The chemical problem on this outer membrane beta-barrel protein from Bacteroidales is how to grip a greasy, glycine-rich stretch of strands bordered by loops and a few charges. Glycine offers no side chain to hold, and any polar group buried nearby needs a partner. All structures and outcomes here are model predictions, plausible but untested.

Target sequence: MKKTVFLLLMVFGCAMANAQDWNFGGDSYETKRNNFGIELGVGGTGDITVDLGIKWQTNLHENIAWDVITLKALADVENDLGKSCTGQLMTGLRLLSPDFSGMAIYANARAGYAHNFDSSNGGFAFEAGAGVNVTRHIYLGYAYNQFKLDDVKVKYHAFRVGFLF

Starting binder: DEEERERMRQRLAFALFFIYSLARGGVVEDDDEDAEETTERSLYIAMAIVAAATGMDVDEFRREFLEFLEEMRRR

The 75-residue minibinder began with helices 1 and 2 lying against the strands. Mutations always refer to the binder, and each variant was built on and compared with the current lead, initially the starting design.

## Variant 1: R41F+S42Y

R41F+S42Y underperformed badly in silico. In helix 2, Arg41 had formed a salt bridge with target Glu78 and leaned on Ile48, while Ser42 met target Val42 and Phe159. Phenylalanine cannot replace that charge pair, but the model could not place this variant reliably, so any structural explanation is a guess.

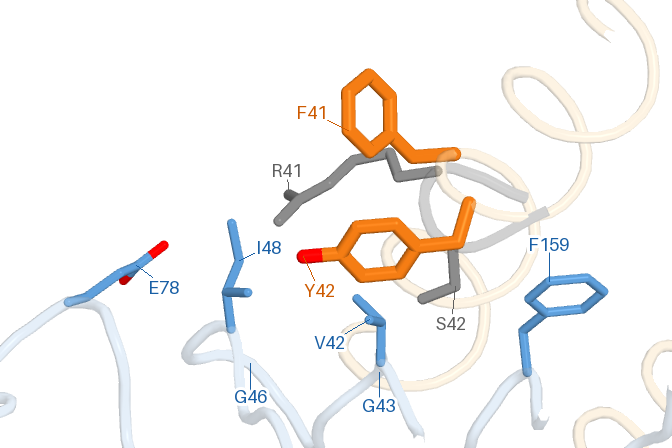
R41F+S42Y near target Val42, Ile48, Glu78 and Phe159, with old side chains gray, new ones orange and target residues blue. In every panel, a dashed line is a polar contact in that particular model; a bond that most other predictions lack is treated as absent in the text.

## Variant 2: F14H+R24E

With F14H+R24E, the modelled interaction got weaker. Phe14 in helix 1 had nestled among target Trp22, Phe100, Met103 and Val132, whereas the more polar histidine made no lasting contact. Position 24 stayed off the target, so lost hydrophobic burial seems the likelier cause.

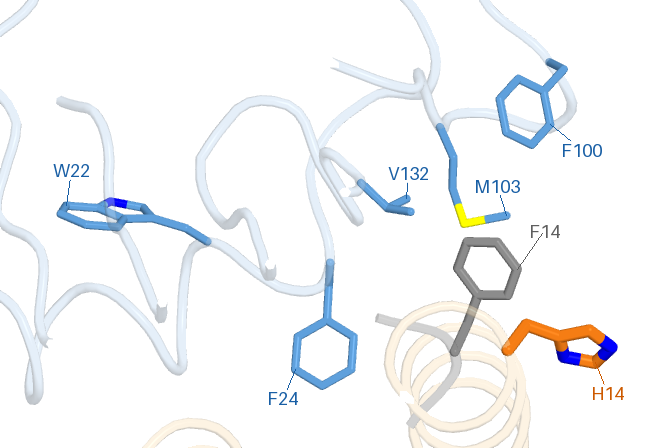
F14H with target Trp22, Phe100, Met103 and Val132.

## Variant 3: R7S+R11I

R7S+R11I made the modelled interaction much weaker, and its placement was uncertain. Arg7 had no regular partner, but Arg11 in helix 1 had hydrogen-bonded to the backbone of target Ser101 and Val134. An isoleucine side chain cannot donate those bonds, which may explain the drop.

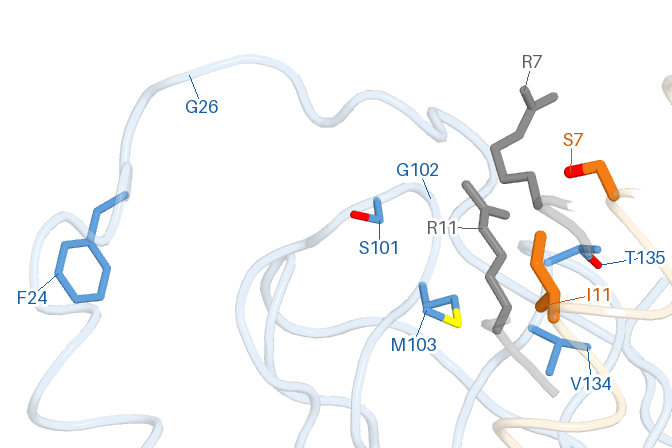
R7S+R11I near target Ser101, Gly102, Met103 and Val134.

## Variant 4: D30Q+A46P

D30Q+A46P underperformed by a wide margin in silico, with no dependable binding geometry. Asp30 had paired with target Lys155 and hydrogen-bonded to His157, while Ala46 touched target Phe159. Glutamine removes the charge and proline tends to disrupt a helix, so either could have been responsible.

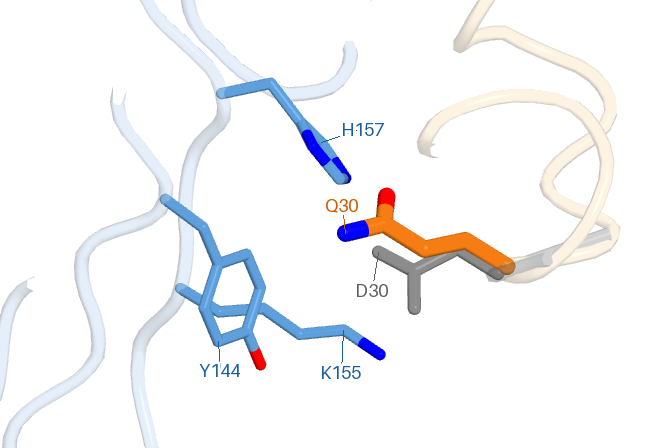
D30Q, laid onto the earlier pose, beside target Lys155 and His157.

## Variant 5: M8Y+I19W

The modelled interaction weakened sharply with M8Y+I19W. In helix 1, Met8 had rested on target Thr135, and Ile19 on Leu140, Gly141 and Phe159. Tryptophan may have been too large for a spot so near the strand backbone, although the model gave no trustworthy complex to check.

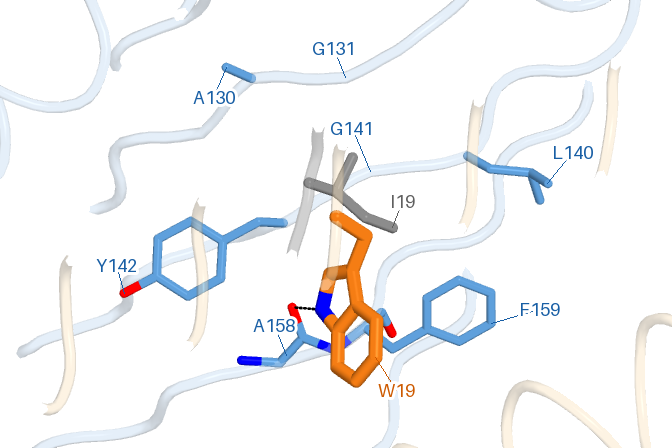
I19W over target Leu140, Gly141 and Phe159.

## Variant 6: V27N+I45F

V27N+I45F heavily underperformed the current lead in silico. Val27 had touched target His157, and Ile45 in helix 2 had fitted against target Val42 and Ile48. A rigid ring might suit that aliphatic patch poorly, but the variant's position was too uncertain to tell.

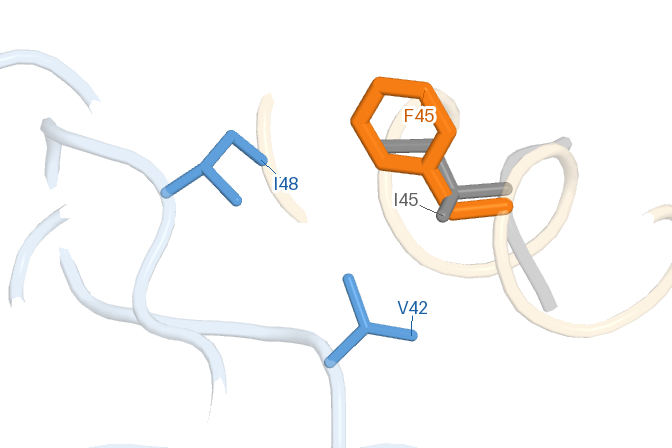
I45F, laid onto the earlier pose, with target Val42 and Ile48.

## Variant 7: Q10R+T38H

Q10R+T38H gave a weaker modelled interaction. Position 10 stayed clear of the target. Thr38 in helix 2 had hydrogen-bonded to the backbone of target Gly46, and histidine extended that bonding to Gly43 and Gly44. However, binder Val27 lost target His157, so accommodating the ring may have cost some fit elsewhere.

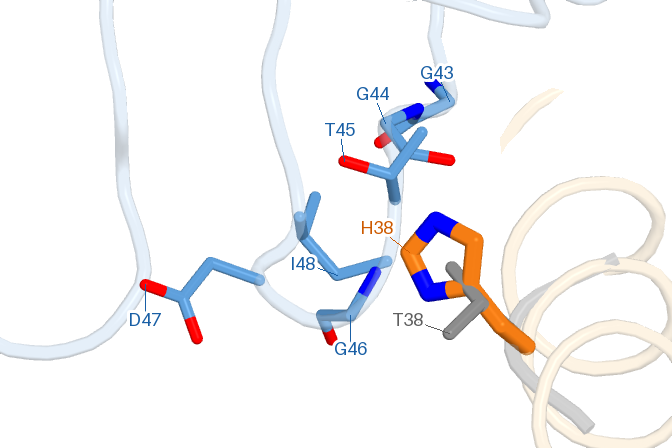
T38H at target Gly43, Gly44 and Gly46, with the old binder laid onto the new pose.

## Variant 8: V27Y+S42Y

In silico, V27Y+S42Y underperformed. Tyr27 added hydrogen bonds to the backbone of target Gly44 and His157, and Tyr42 to that of Gly43 and Asp47. Meanwhile, binder Thr38 lost its bond to target Gly46 and its contacts with Gly44 and Ile48. The rings apparently gained their hold on the loop at threonine's expense.

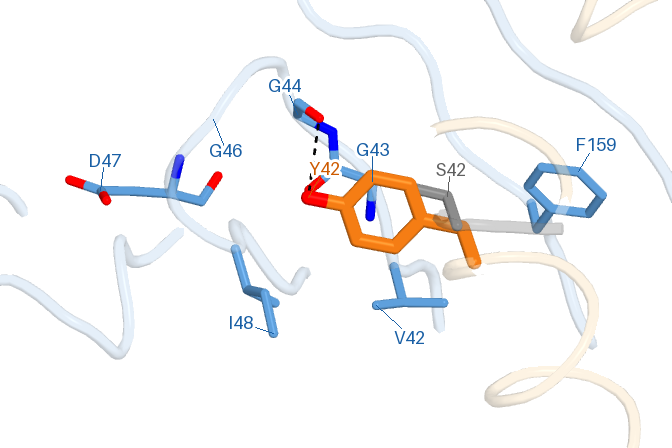
S42Y among target Val42, Gly43, Asp47, Ile48 and Phe159.

## Variant 9: V27S+D30E

V27S+D30E also weakened the modelled interaction. Ser27 gave up valine's contact with target His157. Glu30 kept a hydrogen bond to that histidine but lost the salt bridge to Lys155, suggesting that the acid's length mattered as well as its charge.

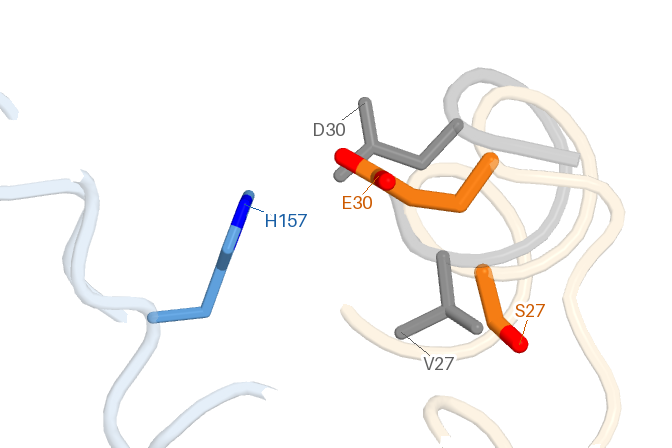
V27S+D30E beside target His157, with the old binder laid onto the new pose.

## Variant 10: A35M+F68N

A35M+F68N underperformed the current lead in silico. Ala35 in helix 2 had touched target Thr45, and methionine also reached Gly44 and His157, while binder Ile45 lost target Ile48. Position 68 in helix 3 never engaged the target, but replacing its phenylalanine may have loosened the binder's own fold.

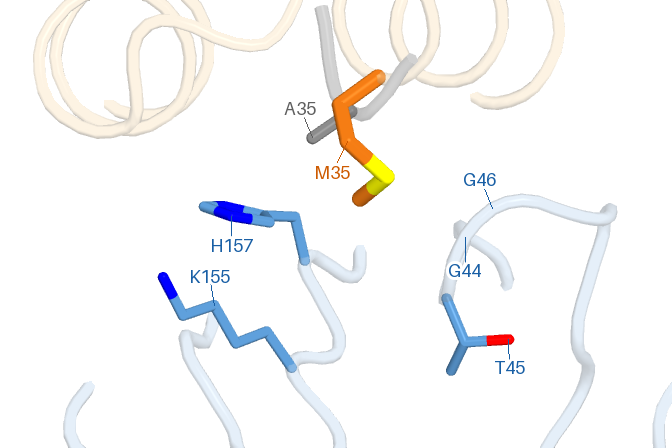
A35M with target Gly44, Thr45 and His157.

## Variant 11: Q10Y+R41L

Q10Y+R41L left the modelled interaction far weaker and the docking unresolved. Gln10 had been away from the interface. Leucine could in principle cover target Ile48 as Arg41 had, but it has no charge for Glu78, which again cast suspicion on losing the arginine.

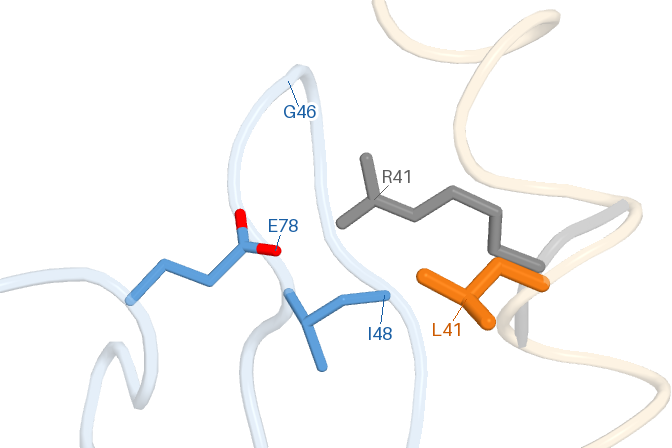
R41L, laid onto the earlier pose, near target Gly46, Ile48 and Glu78.

## Variant 12: V27A+A46F

V27A+A46F outperformed the starting design in silico and became the current lead. Ala46 had reached only target Phe159, whereas phenylalanine spread across Val42, Leu140, Phe159, Arg160 and Val161. Ala27 merely grazed target His157, and binder Thr38 and Ile49 lost target Ile48 and Val161, respectively. Filling hydrophobic space over the strands probably outweighed those losses, though neither mutation was tested alone.

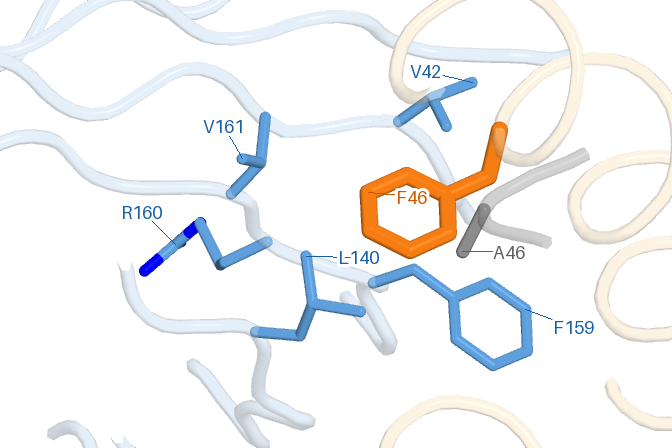
A46F against target Val42, Leu140, Phe159, Arg160 and Val161.

## Variant 13: A15N+E29K

Against the new lead, A15N+E29K underperformed severely in silico. Ala15 in helix 1 had sat on target Val132 and Leu140. Asparagine traded Leu140 for Val134, putting an amide among greasy side chains, and binder Phe14 and Phe18 both lost contacts. Lys29 also dropped glutamate's contact with target Lys3, possibly through charge repulsion.

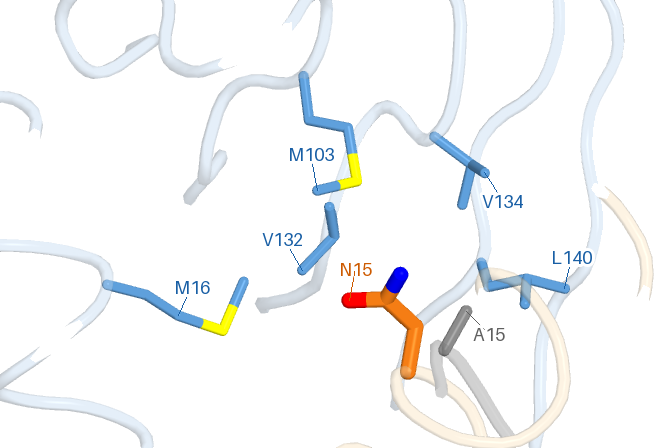
A15N near target Val132, Val134 and Leu140.

## Variant 14: L12V+L16F

L12V+L16F produced a much weaker modelled interaction. Leu12 had spanned target Val134 and Leu140, but the shorter valine reached only Leu140. Phe16 pressed more firmly on Leu140 than leucine had, while binder Ile19 lost that residue and Arg41 lost a backbone hydrogen bond it had been making to target Gly46. Redistributing bulk along helix 1 may have unseated the binder.

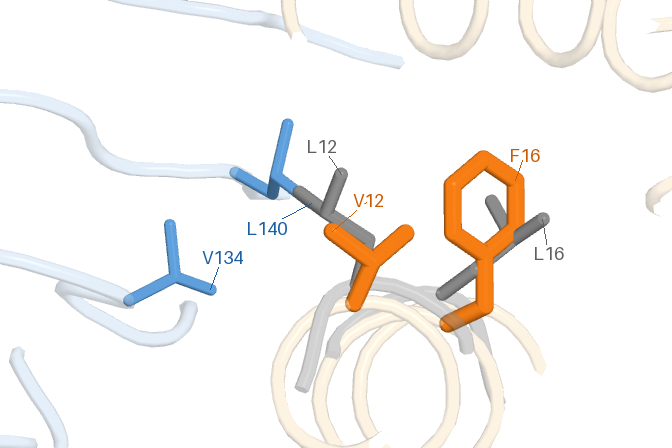
L12V+L16F with target Val134 and Leu140.

## Variant 15: T38S+R41M

The modelled interaction got far weaker with T38S+R41M. Ser38 bonded to the backbone of target Gly44 instead of Gly46. Met41 still covered target Ile48 but lost arginine's links to Gly46 and Glu78, and binder Asp30 parted from target Lys155. Hydrophobic contact apparently could not replace these polar anchors.

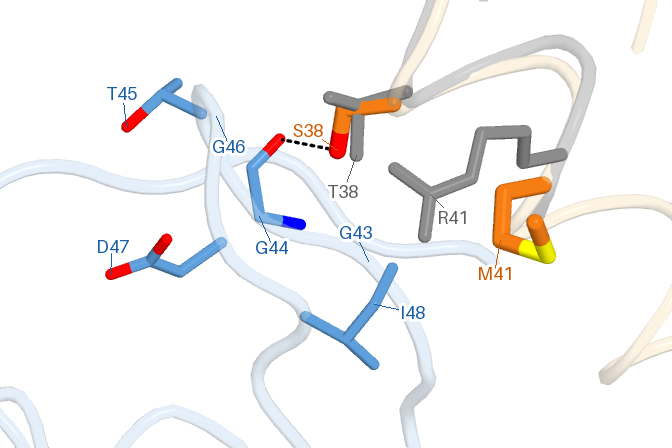
T38S+R41M by target Gly44, Gly46 and Ile48, with the old binder laid onto the new pose.

## Variant 16: A15Y+L43F

A15Y+L43F underperformed in silico. Phe43 touched target Phe159, just as leucine had. Tyr15 left target Leu140 and reached Met103 and Val134, while binder Arg11 lost Met103 and its backbone bonds to Ser101 and Val134. The ring seems to have intruded on the arginine's space.

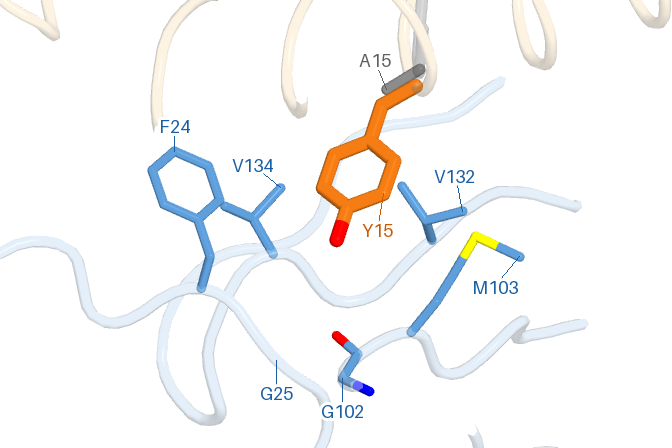
A15Y with target Met103, Val132 and Val134, the old binder laid onto the new pose.

## Variant 17: R11E+G25Y

For R11E+G25Y, the modelled interaction was far weaker. Glu11 still touched target Met103 but lost the bonds to Ser101 and Val134, as expected of a carboxylate that cannot donate to backbone carbonyls. Tyr25 reached target Thr4 and Leu7, where glycine had only brushed Leu7, but this evidently did not compensate.

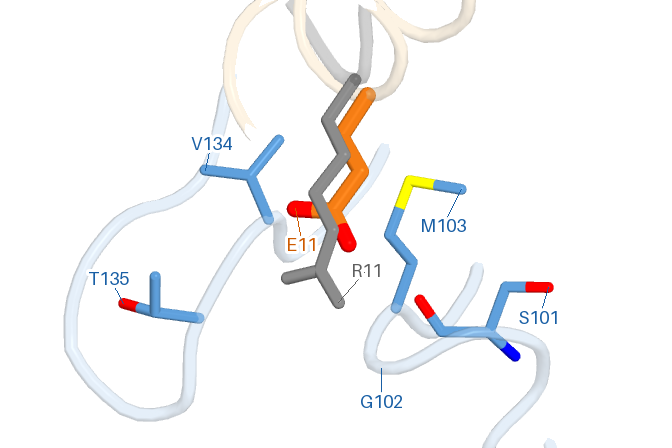
R11E near target Ser101, Met103 and Val134.

## Variant 18: M8L+I19S

M8L+I19S made the modelled interaction stronger and was carried forward as the current lead. Leu8 met target Phe24 in place of methionine's Thr135. Ser19 gave up target Leu140, kept Phe159 and hydrogen-bonded to the backbone of Gly141, while binder Leu16 settled onto Leu140. Glycine leaves the strand accessible, which plausibly suited a small hydroxyl better than the tryptophan tried earlier, though Leu8 may share the credit.

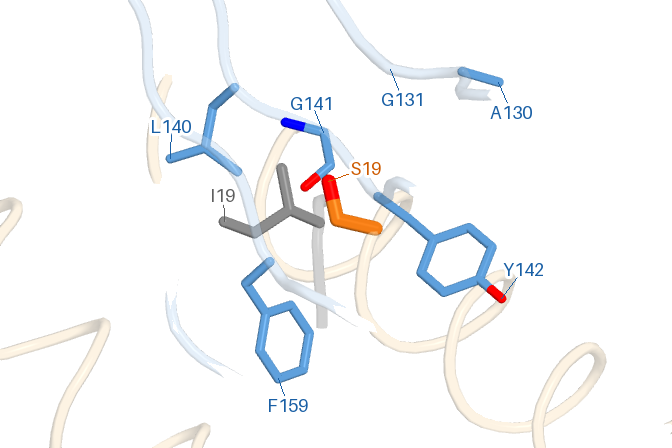
I19S over target Leu140, Gly141 and Phe159.

## Variant 19: R41K+L43H

R41K+L43H underperformed that lead by a large margin in silico. Lys41 kept the salt bridge to target Glu78 and the contact with Ile48, but lost the backbone bond to Gly46. His43 placed a more polar ring against target Phe159, and binder Ser19 lost its bond to Gly141. Positive charge alone may not replace arginine's branched donor group, although histidine could also be to blame.

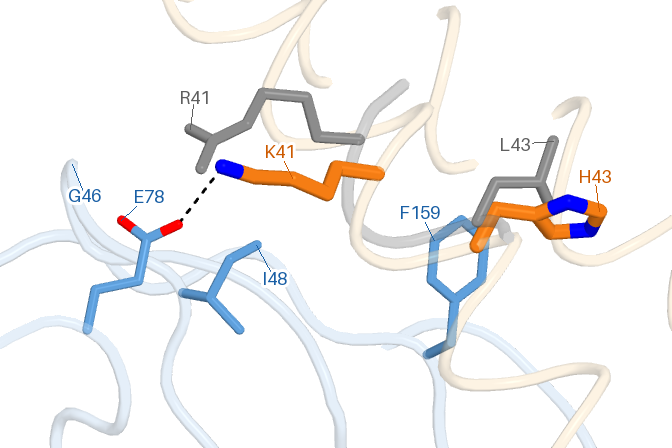
R41K+L43H with target Gly46, Ile48, Glu78 and Phe159.

## What this target wants

The best design was variant 18, carrying M8L+I19S+V27A+A46F. It far outperformed the start in silico, with a confidently predicted interface.

Final binder: DEEERERLRQRLAFALFFSYSLARGGAVEDDDEDAEETTERSLYIFMAIVAAATGMDVDEFRREFLEFLEEMRRR

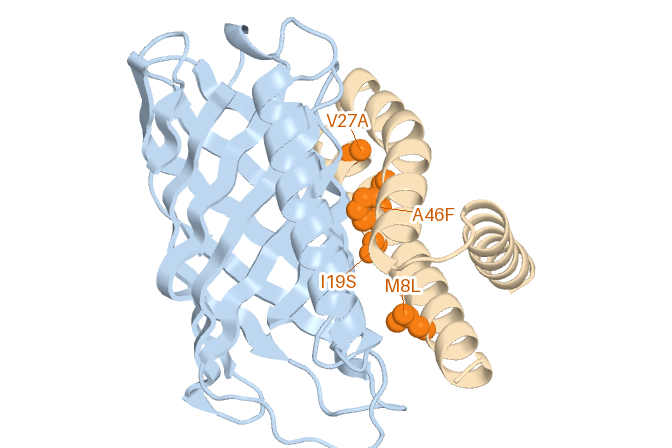
The final complex, with the target pale blue, the binder pale orange and the mutated side chains as orange spheres.

The predictions favor a hydrophobic center matched to the space available. On helix 1, Leu12, Phe14, a small Ala15, Leu16 and Phe18 covered the target patch around Val132, Val134 and Leu140. On helix 2, Leu43, Ile45, Val50 and the large ring of Phe46 covered target Val42, Phe159 and Val161. Within this surface, a small Ser19 bonded to the backbone of target Gly141.

Around the edge, the predictions favor specific polar partners: binder Arg11 for the backbone of target Ser101 and Val134, Asp30 for Lys155 and His157, Thr38 for Gly46, and Arg41 for Gly46 and Glu78.

They argue against replacing those anchors, even with similar residues, enlarging binder position 15 or 19, making position 14 polar, or crowding the target's glycine loop with rings. Extra contacts often came at the expense of existing ones. Since all mutations were made in pairs, these preferences for individual positions remain inferences.